The target is a DUF2284 domain-containing protein from Archaeoglobales, and the sequence shown may be only one domain of it. The binder is a 71-residue minibinder. Everything below, structures and binding changes alike, is what a computational model predicts, not what anyone observed.

Target sequence: MENSENSDERDKPAGKSDKVGLPLEILEKYPLLKNYEIKNIDPAELKLDIRTRWKCMFGCDYYGKRKSCPPFVPEIDEAEKFLKSYRSAFLFMVKFESYDEYMDTKKQIQRFLVEVEGKLVESYPMAFTLFPGGCDLCDECEFPNYENCQARPAVTSMGIRISDLGVELGDKWLVSMILLE

Starting binder sequence: MAEWRTILEEEDGKLEILRDEDGDVWVRISYDGESIEFDVDDPEGWERARNFTRRNGKRYFNMELVFQLVI

In silico complex, binder last:
């Protein structure tokens, strides 16, 4: 007879299967995030593509202007080491249909992620989030002259291709990541 | 045959994507009867598109949205 409260050490995946403790109650503050999806991913299996950094440099208005974007995020080699150091992560994905909806939803995701990360670090000291695009938390960005900047790297600034995350070309998802442990 | 697919359409703007027979991805951004198209693997194409959207102001799709849809 098993003398534990249900054989929790040997026959079940320890730690990871007990409970994924994402503080999803925070979503109640963010009405545009109702159409979301969450997927488990293994960040150590992500294939990084340095060409995303080239596209940032030539094509994105945020390059050199946001802490969330190159050149203020790790180089690809360091980004790879960072991602491989995690064993548990989640995609947080939110649908949008129009450009106005994209902009408003993006801001709400970023605010949600700041709160989520702040809560998660109480139990998972290395918890870290990646933004769905360059930081838009502030109406006027004052980086680098703002020491309390809460920006996090954009998913694509780390070398991650959205298409490698199971999102089809042209599908209108804002994709972010929650690295847990 | 590959055909342009409309991803976003506003009153005076359109964002279209094409995957050609070789698997290359192209973007076409249109505003007010003008358009630009580029291969997503061409850094100079991204720069031309960025300059196009800057000229047309906030009422047009920004390049970060385009980047997220085709990367």
């Amino acid at each position: 007879m098993e003398n534990s409260e249900n054989s929790d050490e040997r026959d079940k995946p320890a730690g990871k299967s007990d409970k994924v403790g994402l503080p999803l109650e925070i979503l109640e503050k963010y009405p545009l995030l109702k159409n979301y999806e969450i997927k488990n991913i293994d960040p150590a299996e992500l294939k990084l593509d340095i060409r995303t950094r080239w596209k940032c440099m030539f094509g994105c208005d945020y390059y050199g202007k946001r802490k969330s974007c190159p050149p203020f995020v790790p180089e690809i080699d360091e980004a790879e080491k960072f991602l491989k150091s995690y064993r548990s992560a989640f995609l947080f994905m939110v649908k949008f249909e129009s450009y106005d909806e994209y902009m408003d939803t993006k801001k709400q995701i970023q605010r949600f992620l700041v709160e989520v990360e702040g809560k998660l670090v109480e139990s998972y000291p290395m918890a870290f989030t990646l933004f769905p695009g360059g930081c838009d938390l502030c109406d006027e960005c004052e980086f680098p002259n703002y020491e309390n900047c809460q920006a996090r790297p954009a998913v694509t600034s780390m070398g991650i291709r959205i298409s490698d995350l199971g999102v089809e070309l042209g599908d209108k998802w804002l994709v972010s990541m929650i690295l847990l442990e | 045959m590959a055909e342009w697919r409309t991803i976003l359409e506003e009153e005076d703007g359109k964002l279209e994507i094409l995957r050609d027979e070789d698997g290359d991805v192209w973007v076409r951004i249109s505003y007010d009867g003008e358009s630009i198209e580029f291969d997503v693997d061409d850094p100079e194409g991204w720069e031309r598109a960025r300059n196009f959207t800057r000229r047309n102001g906030k009422r047009y799709f920004n390049m970060e949205l385009v980047f997220q849809l085709v990367i």

The site on the target is built from several segments. One helix supplies Arg51, Trp54, Lys55, Cys56 and Phe58, and runs into a loop with Cys60, Asp61 and Tyr62. A second helix supplies Tyr99, Tyr102 and Lys106, with Phe96 and Ser98 just before it. Loops add Pro132 to Gly134 and Arg161 to Lys172. The surface is therefore mixed: aromatic patches, several positive charges, and stretches of exposed backbone. The binder meets it with its first strands, the helix that begins at residue 43, and a second helix near its C-terminus.

## Variant 1: P43L/Y60P

Binder Pro43, at the start of the first helix, packed on target Trp54 and Phe58. Binder Tyr60, in a loop, made only marginal contact with target Tyr99. Here P43L/Y60P was examined, and predicted binding to the target was enhanced by it, so both edits passed into the baseline. Leu43 kept both aromatic neighbors and added packing on Lys55, while Pro60 touched Tyr99 as lightly as before. A larger nonpolar side chain at 43 probably suited this greasy patch, though the two edits were not separated.

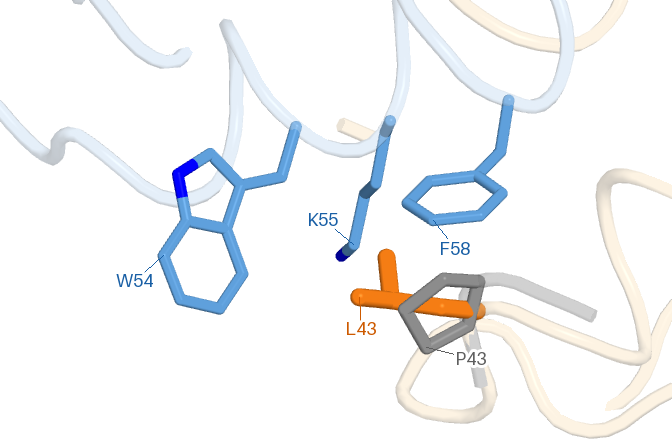
Close-up of P43L, with the old side chain gray, the new one orange, and target residues Trp54, Lys55 and Phe58 blue. These views use one predicted model apiece and draw its polar contacts as dashes; some don't hold up in repeat predictions, and the text doesn't count them.

## Variant 2: I7Q/V70I

Binder Ile7, on the first strand, packed on target Gly170 and Lys172, and its backbone hydrogen-bonded to Lys172. Binder Val70, in the second helix, packed on target Leu169. What I7Q/V70I did to predicted binding was weaken it, and the baseline stayed as it was. Gln7 kept the backbone bond but no longer packed on Lys172, and Ile70 had less contact with Leu169 than valine did. Binder Arg5 also lost its hydrogen bond to the backbone of Leu169. Putting a polar side chain where a nonpolar one had packed is a likely part of the cause.

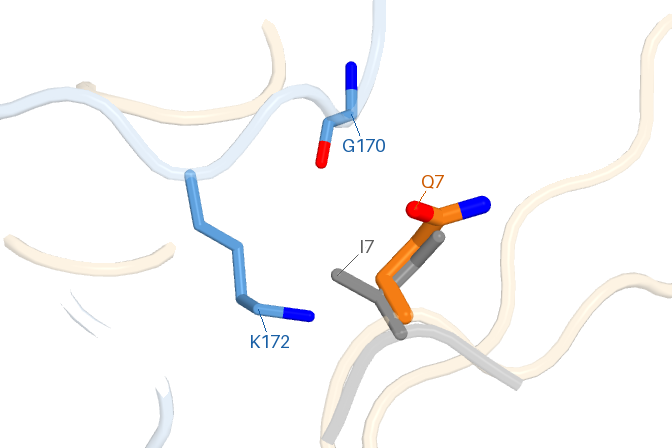
Close-up of I7Q, with target residues Gly170 and Lys172.

## Variant 3: E64V/Q68M

Both residues sit in the binder's second helix. Glu64 formed a salt bridge with target Lys106, hydrogen-bonded to Tyr102 and to the backbone of Gly134, and packed on Gly133, although its charge also lay near that of target Asp136. Gln68 had slight contact with several residues, including Tyr102, Pro132 and Gly133. One would expect the E64V/Q68M variant, compared with the baseline, to bind the target much more weakly, and it was not kept. The model could not place this binder dependably, so its new contacts cannot be read. Valine has no charge to offer Lys106, which may account for part of the large loss.

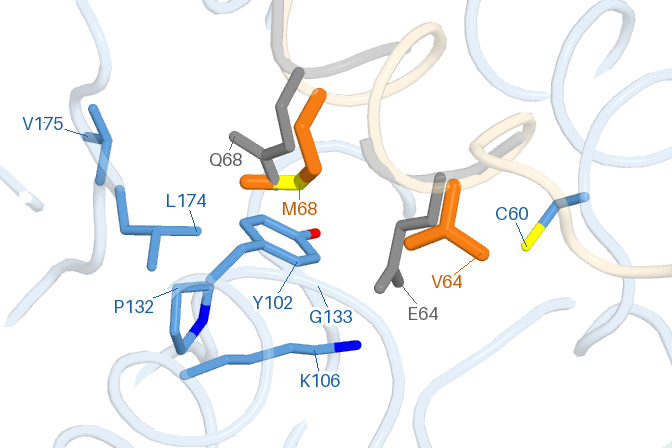
Close-up of E64V and Q68M, with target residues Cys60, Tyr102, Lys106, Pro132, Gly133, Leu174 and Val175.

## Variant 4: R54K/K58L

Binder Arg54, in the first helix, made a salt bridge with target Asp61, and binder Lys58, in the loop that follows, packed on the same residue. After R54K/K58L, the binder was predicted to show parity in affinity with the baseline, which remained in place. Lys54 held no lasting contact with the target, and Leu58 only grazed Asp61. The charge pairing at Asp61 thus seems to have contributed little in the model.

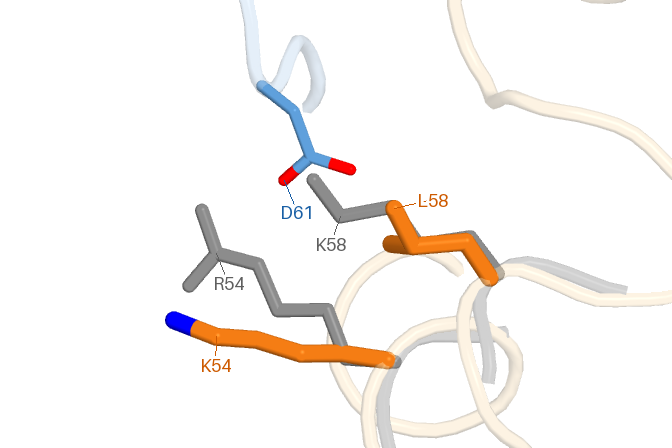
Close-up of R54K and K58L, with target residue Asp61.

## Variant 5: L65V/I71E

Binder Leu65, in the second helix, packed on target Phe96, Tyr99 and Tyr102. Binder Ile71, the last residue, packed on Lys55 and Arg161, and its backbone hydrogen-bonded to Ser163. As far as predicted binding went, L65V/I71E was neutral, and the baseline did not change. Val65 kept all three aromatic contacts. Glu71 kept the backbone bonds and added salt bridges with Lys55 and Arg161 and a hydrogen bond to Thr52. Those additions brought no net gain, and the contacts do not show why.

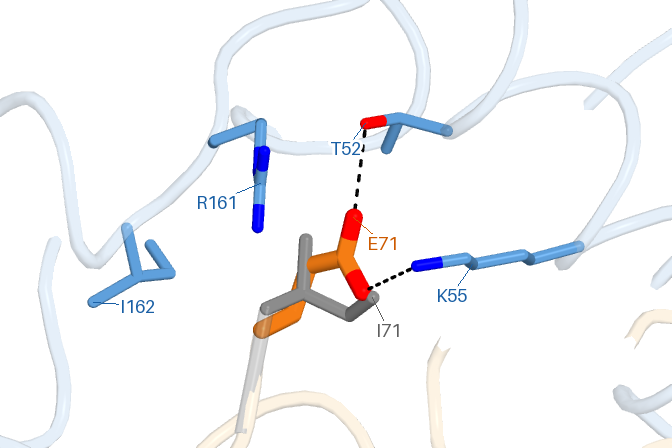
Close-up of I71E, with target residues Thr52, Lys55, Arg161 and Ile162.

## Variant 6: E64D/F67M

Binder Glu64 still had the contacts described above, with Lys106, Tyr102, Gly133 and Gly134. Binder Phe67, one turn further along the helix, packed on target Thr52, Lys55, Cys56 and Thr156. Here E64D/F67M was examined, and predicted binding was enhanced by it; both edits joined the baseline. Asp64 kept the salt bridge and both hydrogen bonds, and also packed on Tyr62. Met67 touched fewer residues, only Lys55 and Cys56. The shorter acid probably held on to Lys106 while easing the repulsion from Asp136, but the share owed to each edit is unknown.

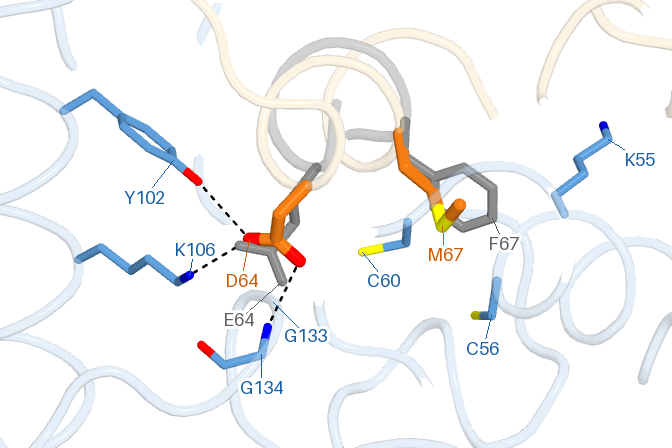
Close-up of E64D and F67M, with target residues Lys55, Cys56, Cys60, Tyr102, Lys106, Gly133 and Gly134.

## Variant 7: R5H/I71G

Binder Arg5, on the first strand, hydrogen-bonded to the backbone of target Leu169. Binder Ile71 packed on Thr52 and Thr156, with backbone bonds to Ile162 and Ser163. What R5H/I71G did to predicted binding was weaken it, and the baseline was retained. His5 had only faint contact with Gly170. Gly71 lost its packing and its bonds to Ile162 and Ser163, leaving one backbone bond to Lys55. Glycine has no side chain to pack, which probably mattered, though the loss at Arg5 could have too.

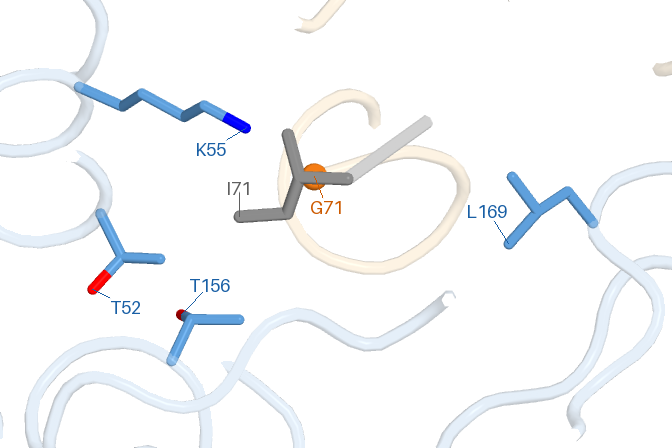
Close-up of I71G, with target residues Thr52, Lys55, Thr156 and Leu169.

## Variant 8: A2R/I7V

Binder Ala2, near the N-terminus, had no lasting contact with the target. Binder Ile7 packed on Gly170 and Lys172 and made its backbone bond to Lys172. One would expect the A2R/I7V variant, compared with the baseline, to bind the target just as tightly, so it was not adopted. Arg2 found no stable partner, and Val7 kept every contact of the isoleucine. Valine is smaller but still nonpolar, which is probably why it was tolerated.

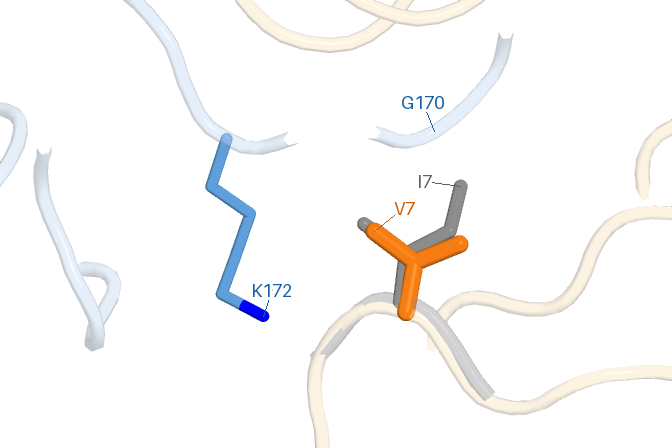
Close-up of I7V, with target residues Gly170 and Lys172.

## Variant 9: L65Y/M67I

Binder Leu65 packed on target Phe96, Tyr99 and Tyr102, and binder Met67 on Lys55 and Cys56. After L65Y/M67I, the binder was predicted to show a large loss in affinity relative to the baseline, which stood. Tyr65 touched the same three aromatics, but Ile67 gave up Lys55 and Cys56 for Cys60. Binder Leu8 and the backbone of Ile7 also lost contact with Lys172. The bulkier tyrosine may have disturbed the fit, but these contacts do not fully explain so large a drop.

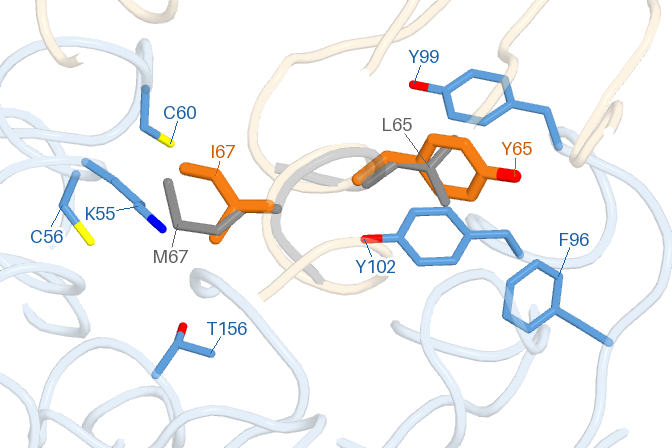
Close-up of L65Y and M67I, with target residues Lys55, Cys56, Cys60, Phe96, Tyr99, Tyr102 and Thr156.

## Variant 10: R50S/D64N

Binder Arg50, in the first helix, hydrogen-bonded to the backbone of target Phe58 and packed on Gly59 and Asp61. Binder Asp64 held its salt bridge with Lys106 and its bonds to Tyr102 and the backbone of Gly134. As far as predicted binding went, R50S/D64N was detrimental, and the baseline was unchanged. Ser50 packed only on Gly59. Asn64 kept a hydrogen bond to Lys106 but lost the salt bridge and the bond to Tyr102. Loss of the negative charge and of the long arginine are both plausible causes.

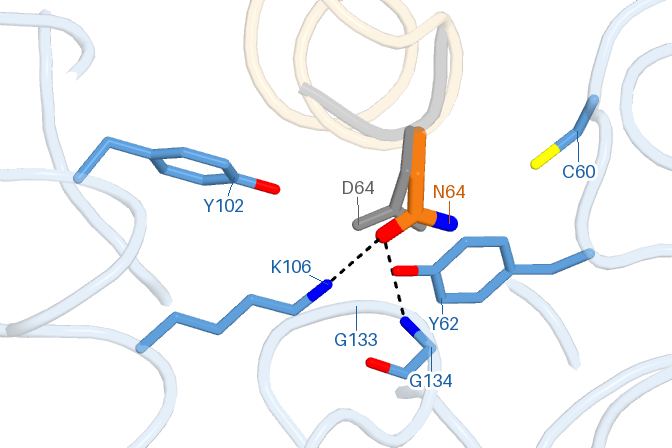
Close-up of D64N, with target residues Cys60, Tyr62, Tyr102, Lys106, Gly133 and Gly134.

## Variant 11: L65M/V70A

Binder Leu65 packed on Phe96, Tyr99 and Tyr102, while binder Val70 had slight contact with Leu169. Here L65M/V70A was examined, and predicted binding was unaffected by it, so the baseline carried on. Met65 kept the two tyrosines but not Phe96, and Ala70 touched Leu169 as lightly as valine had. Methionine is also nonpolar and flexible, which probably let it stand in for leucine.

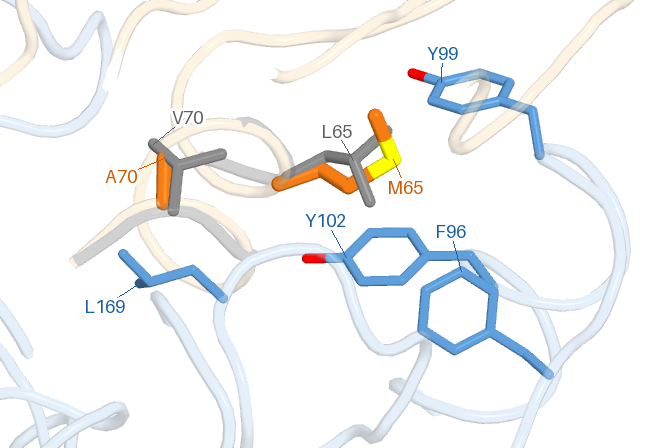
Close-up of L65M and V70A, with target residues Phe96, Tyr99, Tyr102 and Leu169.

## Variant 12: I36V/D41E

Binder Ile36, on the fourth strand, had no lasting contact with the target. Binder Asp41, in the loop before the first helix, made a salt bridge with Lys55. What I36V/D41E did to predicted binding was strengthen it, and both edits entered the baseline. Val36 still made no contact, whereas Glu41 bridged to both Arg51 and Lys55. The longer acid, reaching a second positive charge, is the likelier source of the gain, though I36V was not tested apart from it.

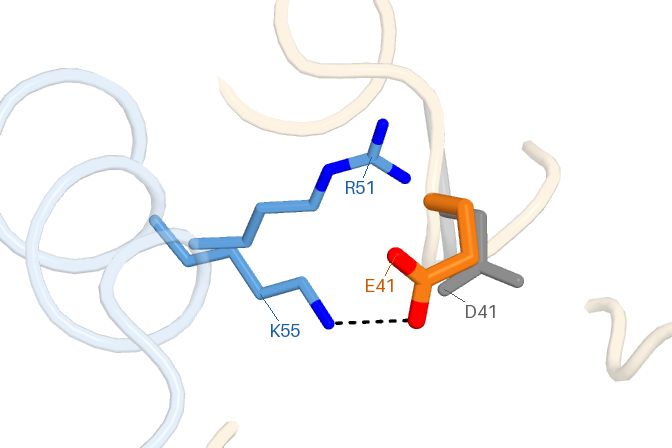
Close-up of D41E, with target residues Arg51 and Lys55.

## Variant 13: E47M/L65K

Binder Glu47, in the first helix, packed on target Phe58, and binder Leu65 packed on Phe96, Tyr99 and Tyr102. One would expect the E47M/L65K variant, compared with the baseline, to bind the target far more weakly, and it was set aside. The model gave no trustworthy placement, so the new contacts are unknown. A charged lysine is a poor match for an aromatic patch, which may explain part of the loss.

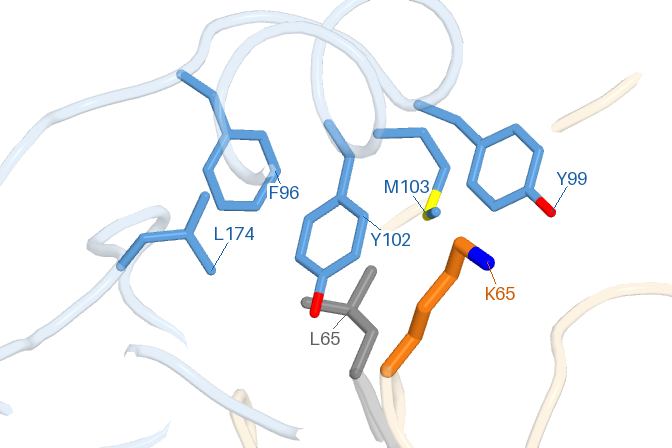
Close-up of L65K, with target residues Phe96, Tyr99, Tyr102, Met103 and Leu174.

## Variant 14: G13L/I71V

Binder Gly13, on the second strand, had no lasting contact with the target. Binder Ile71 packed on Thr156 and made backbone bonds to Ile162 and Ser163. After G13L/I71V, the binder was predicted to show a loss in affinity relative to the baseline, which was kept. Leu13 still touched nothing, and Val71 kept the backbone bonds while packing on Thr52 and Arg161 instead of Thr156. Binder Met67 lost its packing on Cys56. Nothing in these contacts clearly explains the result.

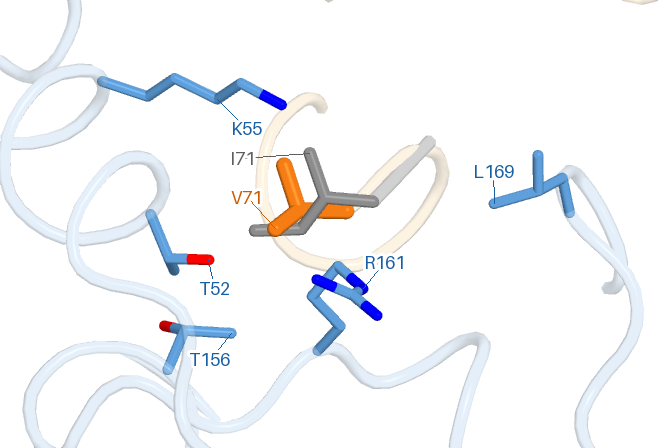
Close-up of I71V, with target residues Thr52, Lys55, Thr156, Arg161 and Leu169.

## Variant 15: L8Q/N62I

Binder Leu8, on the first strand, lightly touched Phe96, Ser98, Tyr99 and Lys172. Binder Asn62, in the loop before the second helix, packed on Tyr99 and made a backbone bond to it. As far as predicted binding went, L8Q/N62I was severely detrimental, and the baseline held. Gln8 packed on Ser98 and Tyr99 and hydrogen-bonded to Lys172, yet Ile62 lost the backbone bond, and binder Gln68 lost its contacts with Gly133. The new polar contact evidently did not compensate, but the size of the loss is not explained.

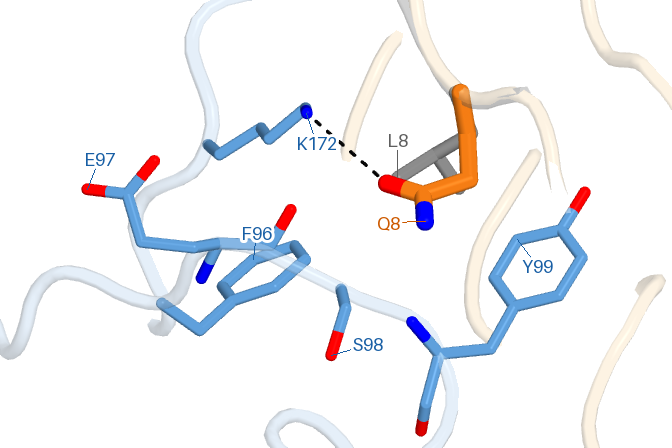
Close-up of L8Q, with target residues Phe96, Glu97, Ser98, Tyr99 and Lys172.

## The best design and what the target wants

The best design overall was the I36V/D41E variant, which also carried P43L/Y60P and E64D/F67M. It was predicted to bind far better than the starting design.

Final binder sequence: MAEWRTILEEEDGKLEILRDEDGDVWVRISYDGESVEFDVEDLEGWERARNFTRRNGKRPFNMDLVMQLVI

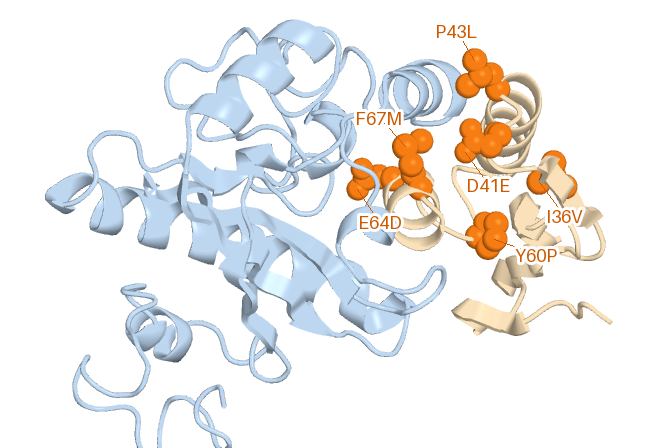
The whole final complex, with the target pale blue, the binder pale orange, and the side chains that differ from the start shown as orange spheres.

The predictions favor a binder that matches each part of this mixed surface in kind. Position 64 wants an acid facing Lys106: aspartate was in a winning pair, while valine and asparagine were in losing ones. Position 41 also suits an acid, and glutamate, which reached both Arg51 and Lys55, looked better than aspartate. Position 65 wants a modest nonpolar side chain against Phe96, Tyr99 and Tyr102; leucine, valine and methionine all served, while the pairs with tyrosine or lysine fell sharply. Position 43 favors leucine over proline beside Trp54 and Phe58, and position 7 favors isoleucine or valine over glutamine near Gly170 and Lys172.

Arg5 and Arg50, which hydrogen-bond to exposed target backbone, are best left alone, as is Met67. Position 71 is less clear: glutamate was tolerated, but glycine and valine appeared in weaker variants. The salt bridge from Arg54 to Asp61 looks dispensable. Because every variant combined two edits, these lessons are leanings, and single edits would be the cleanest way to test them.